Researcher: How does an antibody grip helices where greasy side chains lie among glutamines and charged residues? It has to cover the hydrophobic patches without stranding polar groups that would otherwise bond to water. The target is prefoldin subunit beta from Methanoculleus marisnigri.

Its sequence: MENIPPKVQNQLAMLQQMQQQLQTVVSQKGQYELTIREARRAVEDLADVPEDAAVFMNVGSVMMQKSKEQVLASLNERIETLELRVKSLEKQEKALQGRFEQLSSQIRGALEGKQQPPGPA

The starting antibody Fv: VH: EVQLVESGGGLVQPGRSLRLSCTASGFYFRIYGGSWVRQAPGKGLEWVAEINLLSPKGHTEYAESVKGRFTISRDDSKSIVYLQMNSLRTEDTALYYCTRVNFTYLPSENRIVWSMDVWGKGTTVTVSS VL: DIQMTQSPSSVSASVGDRVTITCRASQSIGKHLNWYQQKPGKAPKLLIYAASNLQSGVPSRFSGSGSGTDFTLTISSLQPEDFASYFCQQYYSDVWTFGGGTKVEME

Here is the predicted structure of the unmutated complex.
């Protein structure tokens, strides 16, 4: 039915906005999780590098030489920071999902109380 | 990275059952619906079932050809859509696709849109004596 | 059930041709119609939703029009990757149905 009541129209618009917000949160979480995985791989690969070897690391847009110890410290700090960001995004995700489900149920109830399209019955 | 992967197809005798699974990854499954579409060899597409995008509790619809025999369901914690197929018939022989059902609201047209915007590669079901 | 009738069942065309595919519903469905493309051996892909809205990532040479019972998918200048089968699908009723398909082949 194409004649959706104004209250339900507002709820549908809100639901679509929440859908976009959830996809953004999940995409951001996925990007951080990928970066964490790459950093953990680098930590693992450094295990066999001599303590006095030259190691290079990107600091912003600059590649800088650092000791193995400095690189490991930087990588582990980055992992910790990003893991906290992932946890924050998980909290946002859970809150948005709960609201999305509640609004979806309200909209479904309103639409099911309406006339179904003509056709198979 | 957005993927749907079907499994559970195979060769079965008429009257038997199969359960298809569809594992979703790369997107937030819980805000989407799911459906199954089948394609018999050399034939077109036939929608089989869908599970409602707007309700996490699983409002479902079925094609008349499968109603009473097939059941669609979902497990949101595992991001899986299922198709339980009972009392299988030779005409159920097909490649079964899992699809993501997308909700879009077009305010300028005051129109709800349902579309199948992501498809798996399918799993083959052959029902033969 | 709402029957969807596509025509032609196949069309032979060359790269650069304008291709028109039609879809007719057995009853009015408003603009509740989607178009899908299926290349040989591949899963279908959504091209157009709600009769005329282009899906993200789909080239602008694809367009859709129509309302009610008659709908058209147009490819303005056929490209080599457009040789495929095309299906319309209605979602007006709770029971969704596809057209029989139109195969676009190289002449």
């Amino acid at each position: 039915m194409e004649n959706i009541p104004p209250k339900v129209q507002n709820q549908l618009a809100m639901l679509q906005q929440m859908q976009q917000q959830l996809q953004t949160v999940v995409s951001q979480k996925g990007q951080y999780e990928l970066t964490i995985r790459e950093a953990r791989r680098a930590v693992e690969d450094l295990a066999d590098v001599p303590e006095d070897a030259a190691v290079f690391m990107n600091v912003g847009s600059v590649m800088m030489q650092k000791s193995k110890e400095q690189v490991l410290a930087s990588l582990n700090e980055r992992i910790e920071t990003l893991e906290l960001r992932v946890k924050s995004l998980e909290k946002q995700e859970k809150a948005l999902q709960g609201r999305f489900e509640q609004l979806s149920s309200q909209i479904r109830g309103a639409l099911e109380g309406k006339q179904q399209p003509p056709g198979p019955a | 990275e957005v993927q749907l992967v079907e499994s559970g197809g195979g060769l079965v005798q008429p009257g038997r059952s199969l359960r298809l699974s569809c594992t979703a990854s790369g997107f937030y499954f819980r805000i989407y619906g799911g459906s199954w579409v089948r394609q018999a060899p050399g034939k077109g597409l036939e929608w089989v079932a869908e599970i409602n995008l707007l309700s996490p509790k699983g409002h479902t619809e079925y094609a008349e050809s499968v109603k009473g025999r097939f059941t669609i369901s979902r497990d949101d914690s595992k991001s899986i859509v299922y198709l339980q197929m009972n009392s299988l018939r030779t005409e159920d022989t097909a490649l079964y696709y899992c699809t993501r059902v997308n909700f879009t609201y077009l305010p300028s047209e005051n129109r709800i849109v349902w579309s199948m915007d992501v498809w798996g590669k399918g799993t083959t079901v052959t029902v033969s004596s | 059930d709402i029957q969807m009738t596509q025509s032609p069942s196949s069309v032979s065309a060359s790269v650069g041709d304008r291709v028109t595919i039609t879809c007719r519903a057995s009853q009015s469905i408003g603009k509740h119609l989607n178009w899908y493309q299926q290349k040989p051996g591949k899963a279908p892909k959504l091209l157009i939703y709600a009769a005329s809205n282009l899906q993200s990532g789909v080239p602008s040479r694809f367009s859709g029009s129509g309302s009610g019972t008659d709908f058209t998918l147009t490819i303005s200048s056929l490209q080599p990757e457009d040789f495929a089968s095309y299906f319309c699908q209605q979602y007006y009723s709770d029971v969704w149905t596809f057209g029989g398909g139109t195969k676009v082949e190289m002449e």

Modeller: All structures and binding effects here are computed predictions, not measurements. H: and L: mark the binder's heavy and light chains, target residues have no prefix, and numbering runs sequentially along each chain. Each variant builds on the best design so far, the incumbent, and is compared with it.

Researcher: Suppose H:R30K+H:I31N+H:R111I were present. Would the Fv be a poorer predicted binder?

Modeller: No, about as good as before, so the start stays. In CDR-H1, lysine preserves the salt bridge to E101. H:N31 still lies against F100 but trades packing on Q19 and Q23 for hydrogen bonds to Q19 and Q97. H:I111 grazes the target's N-terminus. The pose shifts, and lost bonds elsewhere may offset these gains.

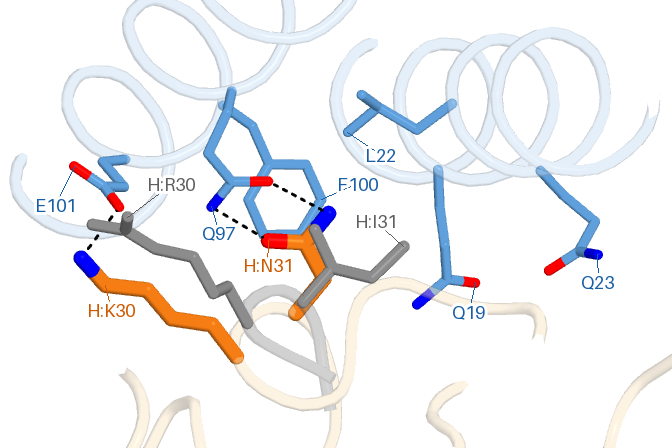
H:I31N and H:R30K near Q19, Q97, F100 and E101, with old side chains gray, new ones orange and target residues blue. Only one of the repeated predictions is pictured each time, with dashes for its possible hydrogen bonds; the text counts only contacts that most of the models share.

Researcher: Does H:I31N+H:Y105F+H:R111I weaken modelled binding?

Modeller: No, it strengthens it slightly, and all three carry forward. H:N31 loses Q23 but bonds to Q19 through its backbone. In CDR-H3, H:F105 lacks tyrosine's hydroxyl and adds I4 to its packing against Q9 and L12. H:I111 rests on E2, where arginine has no lasting contact, while H:N110 and H:I112 gain hydrogen bonds. A closer fit around the N-terminus is a plausible cause.

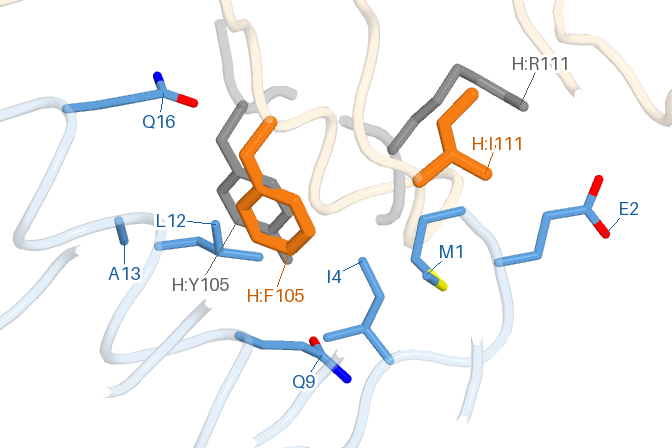
H:Y105F and H:R111I beside E2, I4, Q9 and L12.

Researcher: Is H:N31Y+H:N110W predicted to bind more strongly than the incumbent?

Modeller: No, equivalently, so neither is kept. H:Y31 reaches L22 and Q97. H:W110 spreads onto E2, G119 and P120 but gives up asparagine's hydrogen bonds to I4 and Q9. In the shifted pose, the extra surface may only repay the lost bonds.

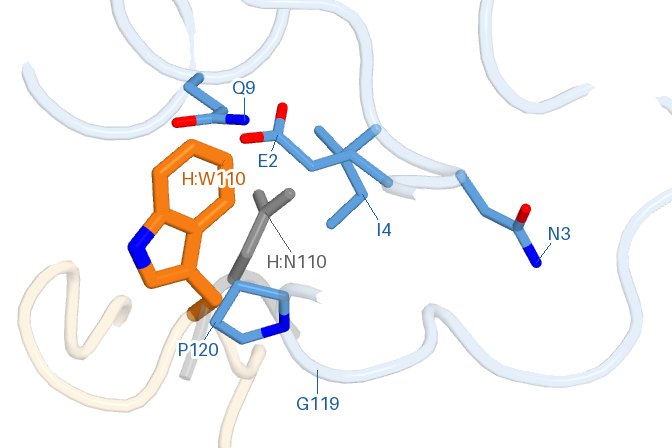
H:N110W among E2, I4, Q9, G119 and P120.

Researcher: Does H:N31H+H:S55A+L:H32L reduce computed affinity?

Modeller: No, it leaves it as is, and the incumbent stands. H:H31 adds contact with L22, and H:A55 in CDR-H2 meets R108 as serine does. L:L32 still covers M1 and E2, but its hydrocarbon side chain cannot make histidine's hydrogen bond to the M1 backbone.

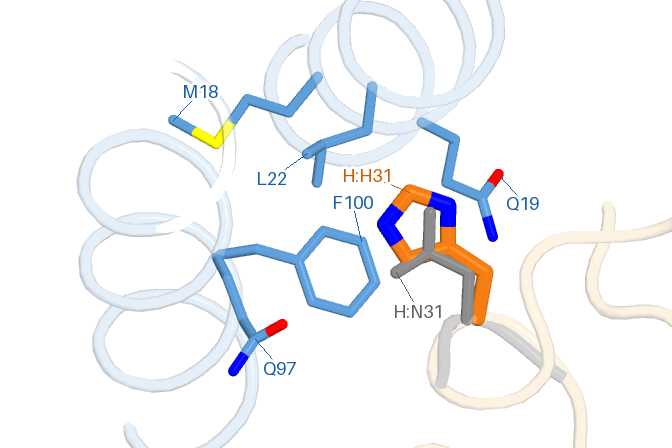
H:N31H near Q19, L22 and F100.

Researcher: Up, down or flat: how does H:R30K+H:F103M+L:G30S affect predicted binding?

Modeller: Flat, so nothing carries forward. H:K30 gains a hydrogen bond to Q97, and L:S30 gains one to E2, which glycine only brushes. However, the H:F103 ring sits against L12, L15 and Q16, whereas methionine just skims the two leucines.

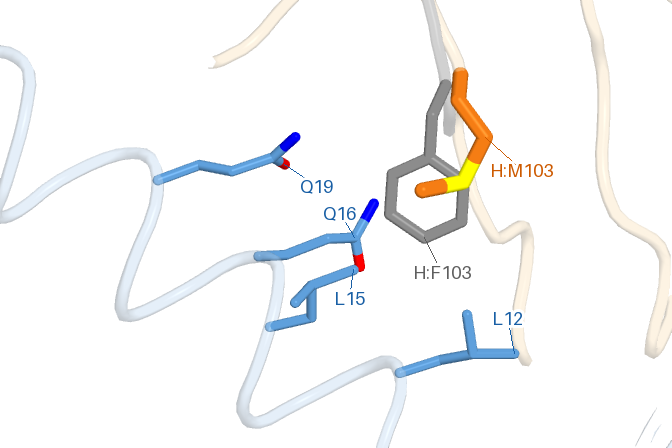
H:F103M facing L12, L15 and Q16.

Researcher: With H:F103M+H:T104V, would the Fv be expected to hold on more firmly?

Modeller: Yes, more firmly, and this becomes the incumbent. The contacts do not explain it well. Methionine again touches less than phenylalanine, and valine, like threonine, hardly meets Q16. H:N31 gains a bond to the Q19 backbone but leaves F100. The pair may let CDR-H3 settle differently, though neither substitution earns the credit alone.

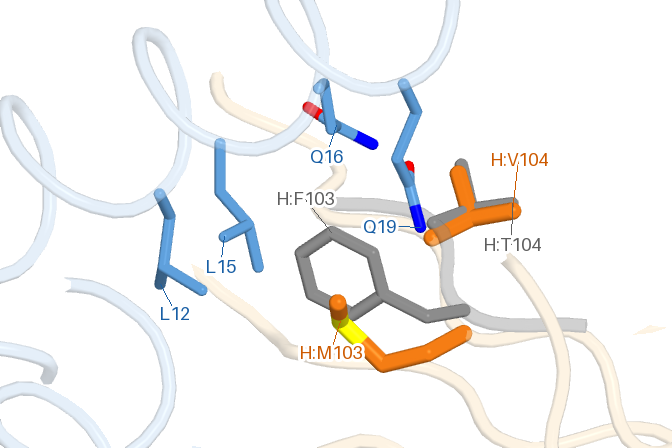
H:F103M and H:T104V near L12, L15, Q16 and Q19.

Researcher: Suppose the Fv carried H:R30K+H:S55L+L:W96T. Would its predicted binding be poorer?

Modeller: No, much the same, so these are set aside. H:K30 exchanges packing on Q97 for a salt bridge to E101, while H:L55 has less contact with R108 than serine. Neither residue at L:96 steadily touches the target. The pose moves, and CDR-H1 both gains and loses hydrogen bonds.

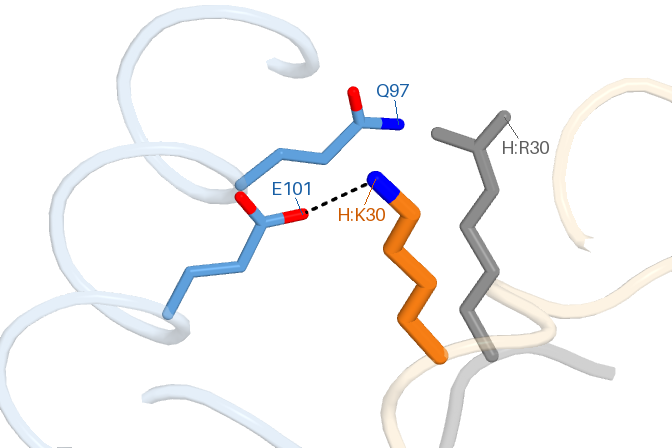
H:R30K beside Q97 and E101.

Researcher: Does H:S55L+H:S115A weaken binding in the model?

Modeller: No, predicted binding looks unaffected, and the incumbent remains. H:L55 leaves R108 and bonds to S104 through its backbone, an interaction that makes no direct use of the leucine side chain. H:115 has no steady target contact as serine or alanine.

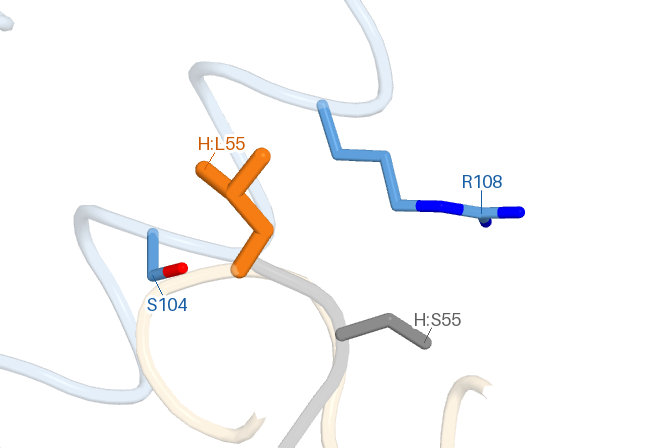
H:S55L next to S104 and R108.

Researcher: Is H:S55L+H:P56K+H:N102R a stronger predicted binder than the incumbent?

Modeller: Yes, slightly stronger, and all three are kept. In place of serine's contact with R108, H:L55 bonds to S104 and now also nestles against S104 and I107, giving its hydrocarbon a nonpolar partner. H:K56 only brushes R108, and H:R102 makes no lasting contact. Removing proline may free the loop to seat the leucine, but that effect is not isolated.

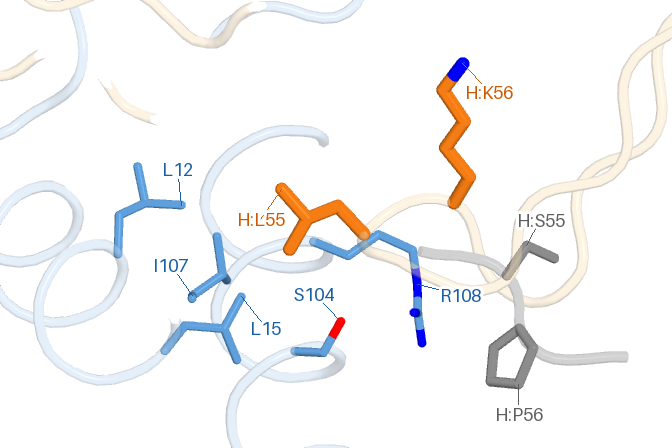
H:S55L and H:P56K near S104, I107 and R108, with the old binder laid onto the new pose.

Researcher: Does H:N31Y+H:V104I+L:H32Y lower the expected affinity?

Modeller: No, it stays level, and none is adopted. H:Y31 covers L22, Q97 and F100 and bonds to Q97, but H:Y28 loses its L22 contact and Q97 bond, suggesting that the tyrosines compete. H:I104 still hardly reaches Q16. L:Y32 keeps the bond to M1 without the packing.

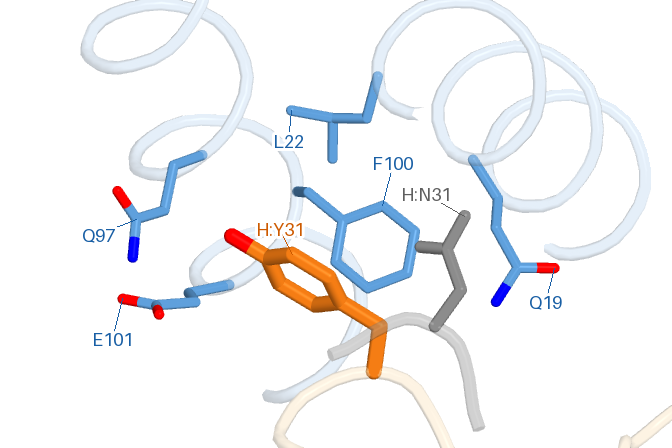
H:N31Y among Q19, L22, Q97 and F100.

Researcher: Does H:L55F+H:F105Y+L:H32Y send computed binding up, down or leave it flat?

Modeller: Flat, so the incumbent holds. H:F55 extends beyond leucine's contacts to L12, L15, R108 and L111, a largely hydrophobic patch suited to a ring. L:Y32 adds E2. Against that, H:Y105 loses I4, and H:Y28 comes away from L22 and V26, perhaps cancelling the gains.

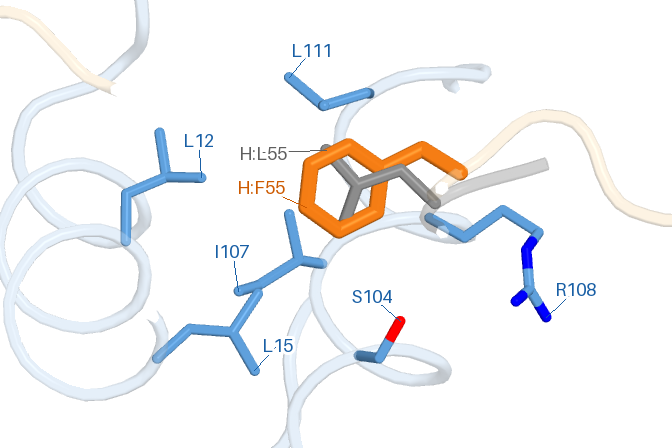
H:L55F among L12, L15, I107, R108 and L111.

Researcher: Given H:N31Y+H:V104T+L:H32Y, would the modelled grip be firmer?

Modeller: No, about as firm as before, and nothing is kept. H:Y31 again lies across L22, Q97 and F100, now bonding to both E93 and Q97, and H:Y28 again gives way. L:Y32 picks up E2. Threonine at H:104 grazes Q16 just as valine does.

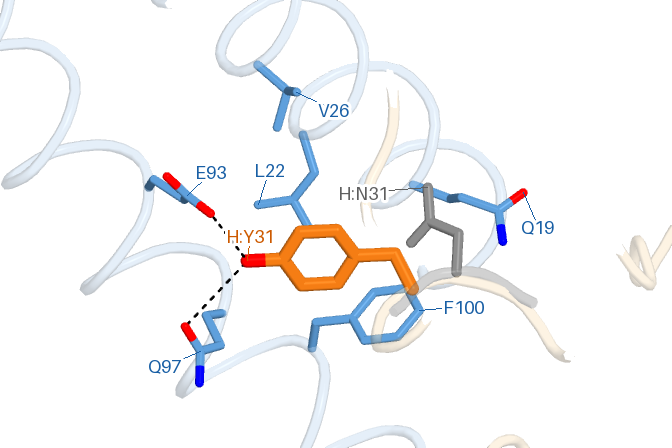
H:N31Y near L22, E93, Q97 and F100.

Researcher: Suppose H:R30K+H:S115A+L:W96T were in place. Would the model predict a poorer binder?

Modeller: No, a slightly better one, which becomes the incumbent. The contacts give no clear reason. H:K30 only skims Q97 and E101, where arginine rests on Q97, and the other two positions lack steady contacts before and after. H:N31 gains Q97 and F100 as H:Y28 loses bonds. Each substitution also appears in an earlier neutral variant, so the benefit may depend on context.

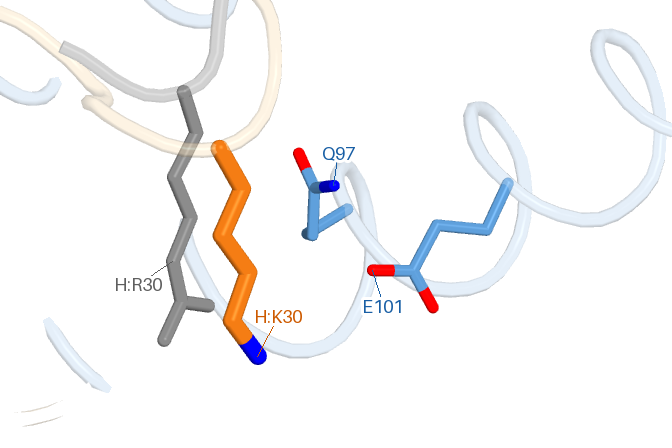
H:R30K facing Q97 and E101.

Researcher: Is L:H32Y+L:Y91E predicted to weaken binding?

Modeller: No, it looks unaffected, so the pair is left out. L:Y32 swaps histidine's hydrogen bond to E2 for one to the M1 backbone, plausibly an even trade. L:91 has no persistent target contact with either side chain.

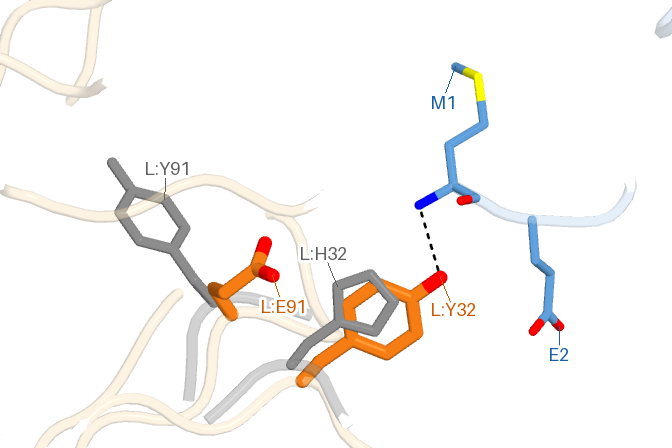
L:H32Y and L:Y91E shown with M1 and E2.

Researcher: Is H:N31Y+H:Y32N+H:L55F modelled as stronger than the incumbent?

Modeller: No, equivalent, and the incumbent stays. H:Y31 adds contacts with Q19, L22 and E101, H:N32 replaces packing on Q19 with a hydrogen bond, and H:F55 again reaches the leucine-rich patch. Meanwhile H:Y28 leaves Q97 and H:L54 leaves F100, so the new rings may partly be redistributing contact.

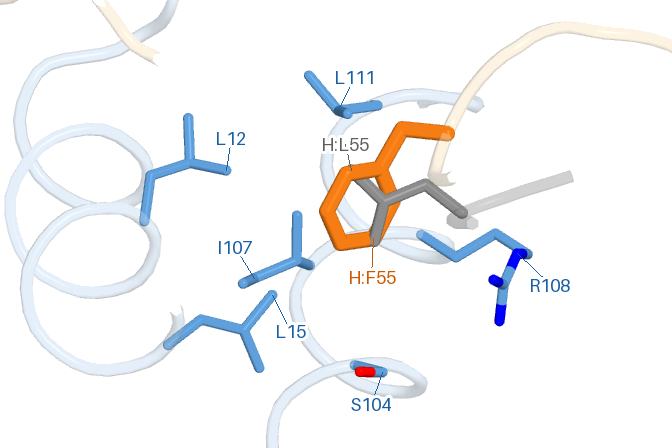
H:L55F beside L12, L15, S104, I107 and L111.

Researcher: Does H:N110R+H:I112F+L:Y92H reduce predicted affinity?

Modeller: Yes, it probably does, so none is retained. H:N110 hydrogen-bonds to Q9 and the backbones of N3 and I4, whereas the longer arginine merely leans on Q9. H:F112 gains L111 but loses the backbone bond to M1, and L:H92 loses a faint touch on E2. H:I111 and L:H32 also lose E2 interactions. Disturbed pairing with the N-terminus is the likely cause, though no single substitution can be blamed.

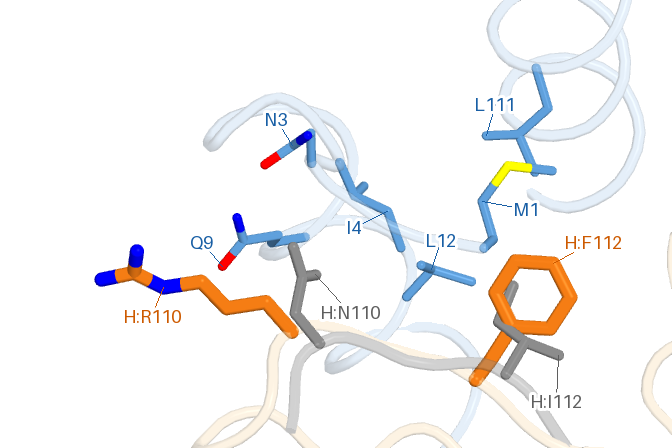
H:N110R and H:I112F near M1, N3, I4, Q9 and L111.

Researcher: Which design comes out best overall?

Modeller: The one carrying H:R30K+H:I31N+H:S55L+H:P56K+H:N102R+H:F103M+H:T104V+H:Y105F+H:R111I+H:S115A+L:W96T. It is predicted to be far better than the start, with moderate confidence in its interface.

Its sequence: VH: EVQLVESGGGLVQPGRSLRLSCTASGFYFKNYGGSWVRQAPGKGLEWVAEINLLLKKGHTEYAESVKGRFTISRDDSKSIVYLQMNSLRTEDTALYYCTRVRMVFLPSENIIVWAMDVWGKGTTVTVSS VL: DIQMTQSPSSVSASVGDRVTITCRASQSIGKHLNWYQQKPGKAPKLLIYAASNLQSGVPSRFSGSGSGTDFTLTISSLQPEDFASYFCQQYYSDVTTFGGGTKVEME

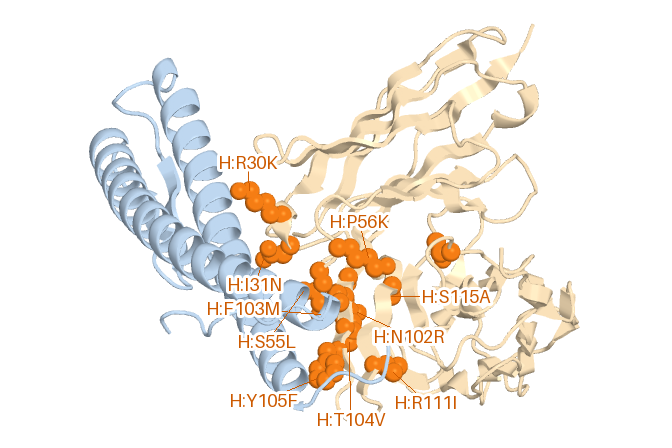
The whole final complex, with the target pale blue, the binder pale orange and side chains that differ from the start as orange spheres.

Researcher: What does this target want from a binder?

Modeller: The predictions favor a CDR-H3 that hydrogen-bonds along the target's N-terminus while covering I4 and L12. That means a short amide at H:110, with hydrophobic H:M103, H:F105, H:I111 and H:I112 around it. On the helices, they favor H:L54 and H:L55 against F100, S104 and I107, the H:Y28 ring across V26, E93 and Q97, and a small polar H:N31 bonding to Q97. These preferences come from grouped substitutions and modelled contacts, so individual contributions remain uncertain.

Variants with rings at H:31 or H:55, or tyrosine at L:32, bring no predicted gain even when they touch more of the target. The models argue against adding bulk that costs a neighbour its contacts and, more tentatively, against enlarging H:110 and H:112 together at the expense of their hydrogen bonds to the N-terminus.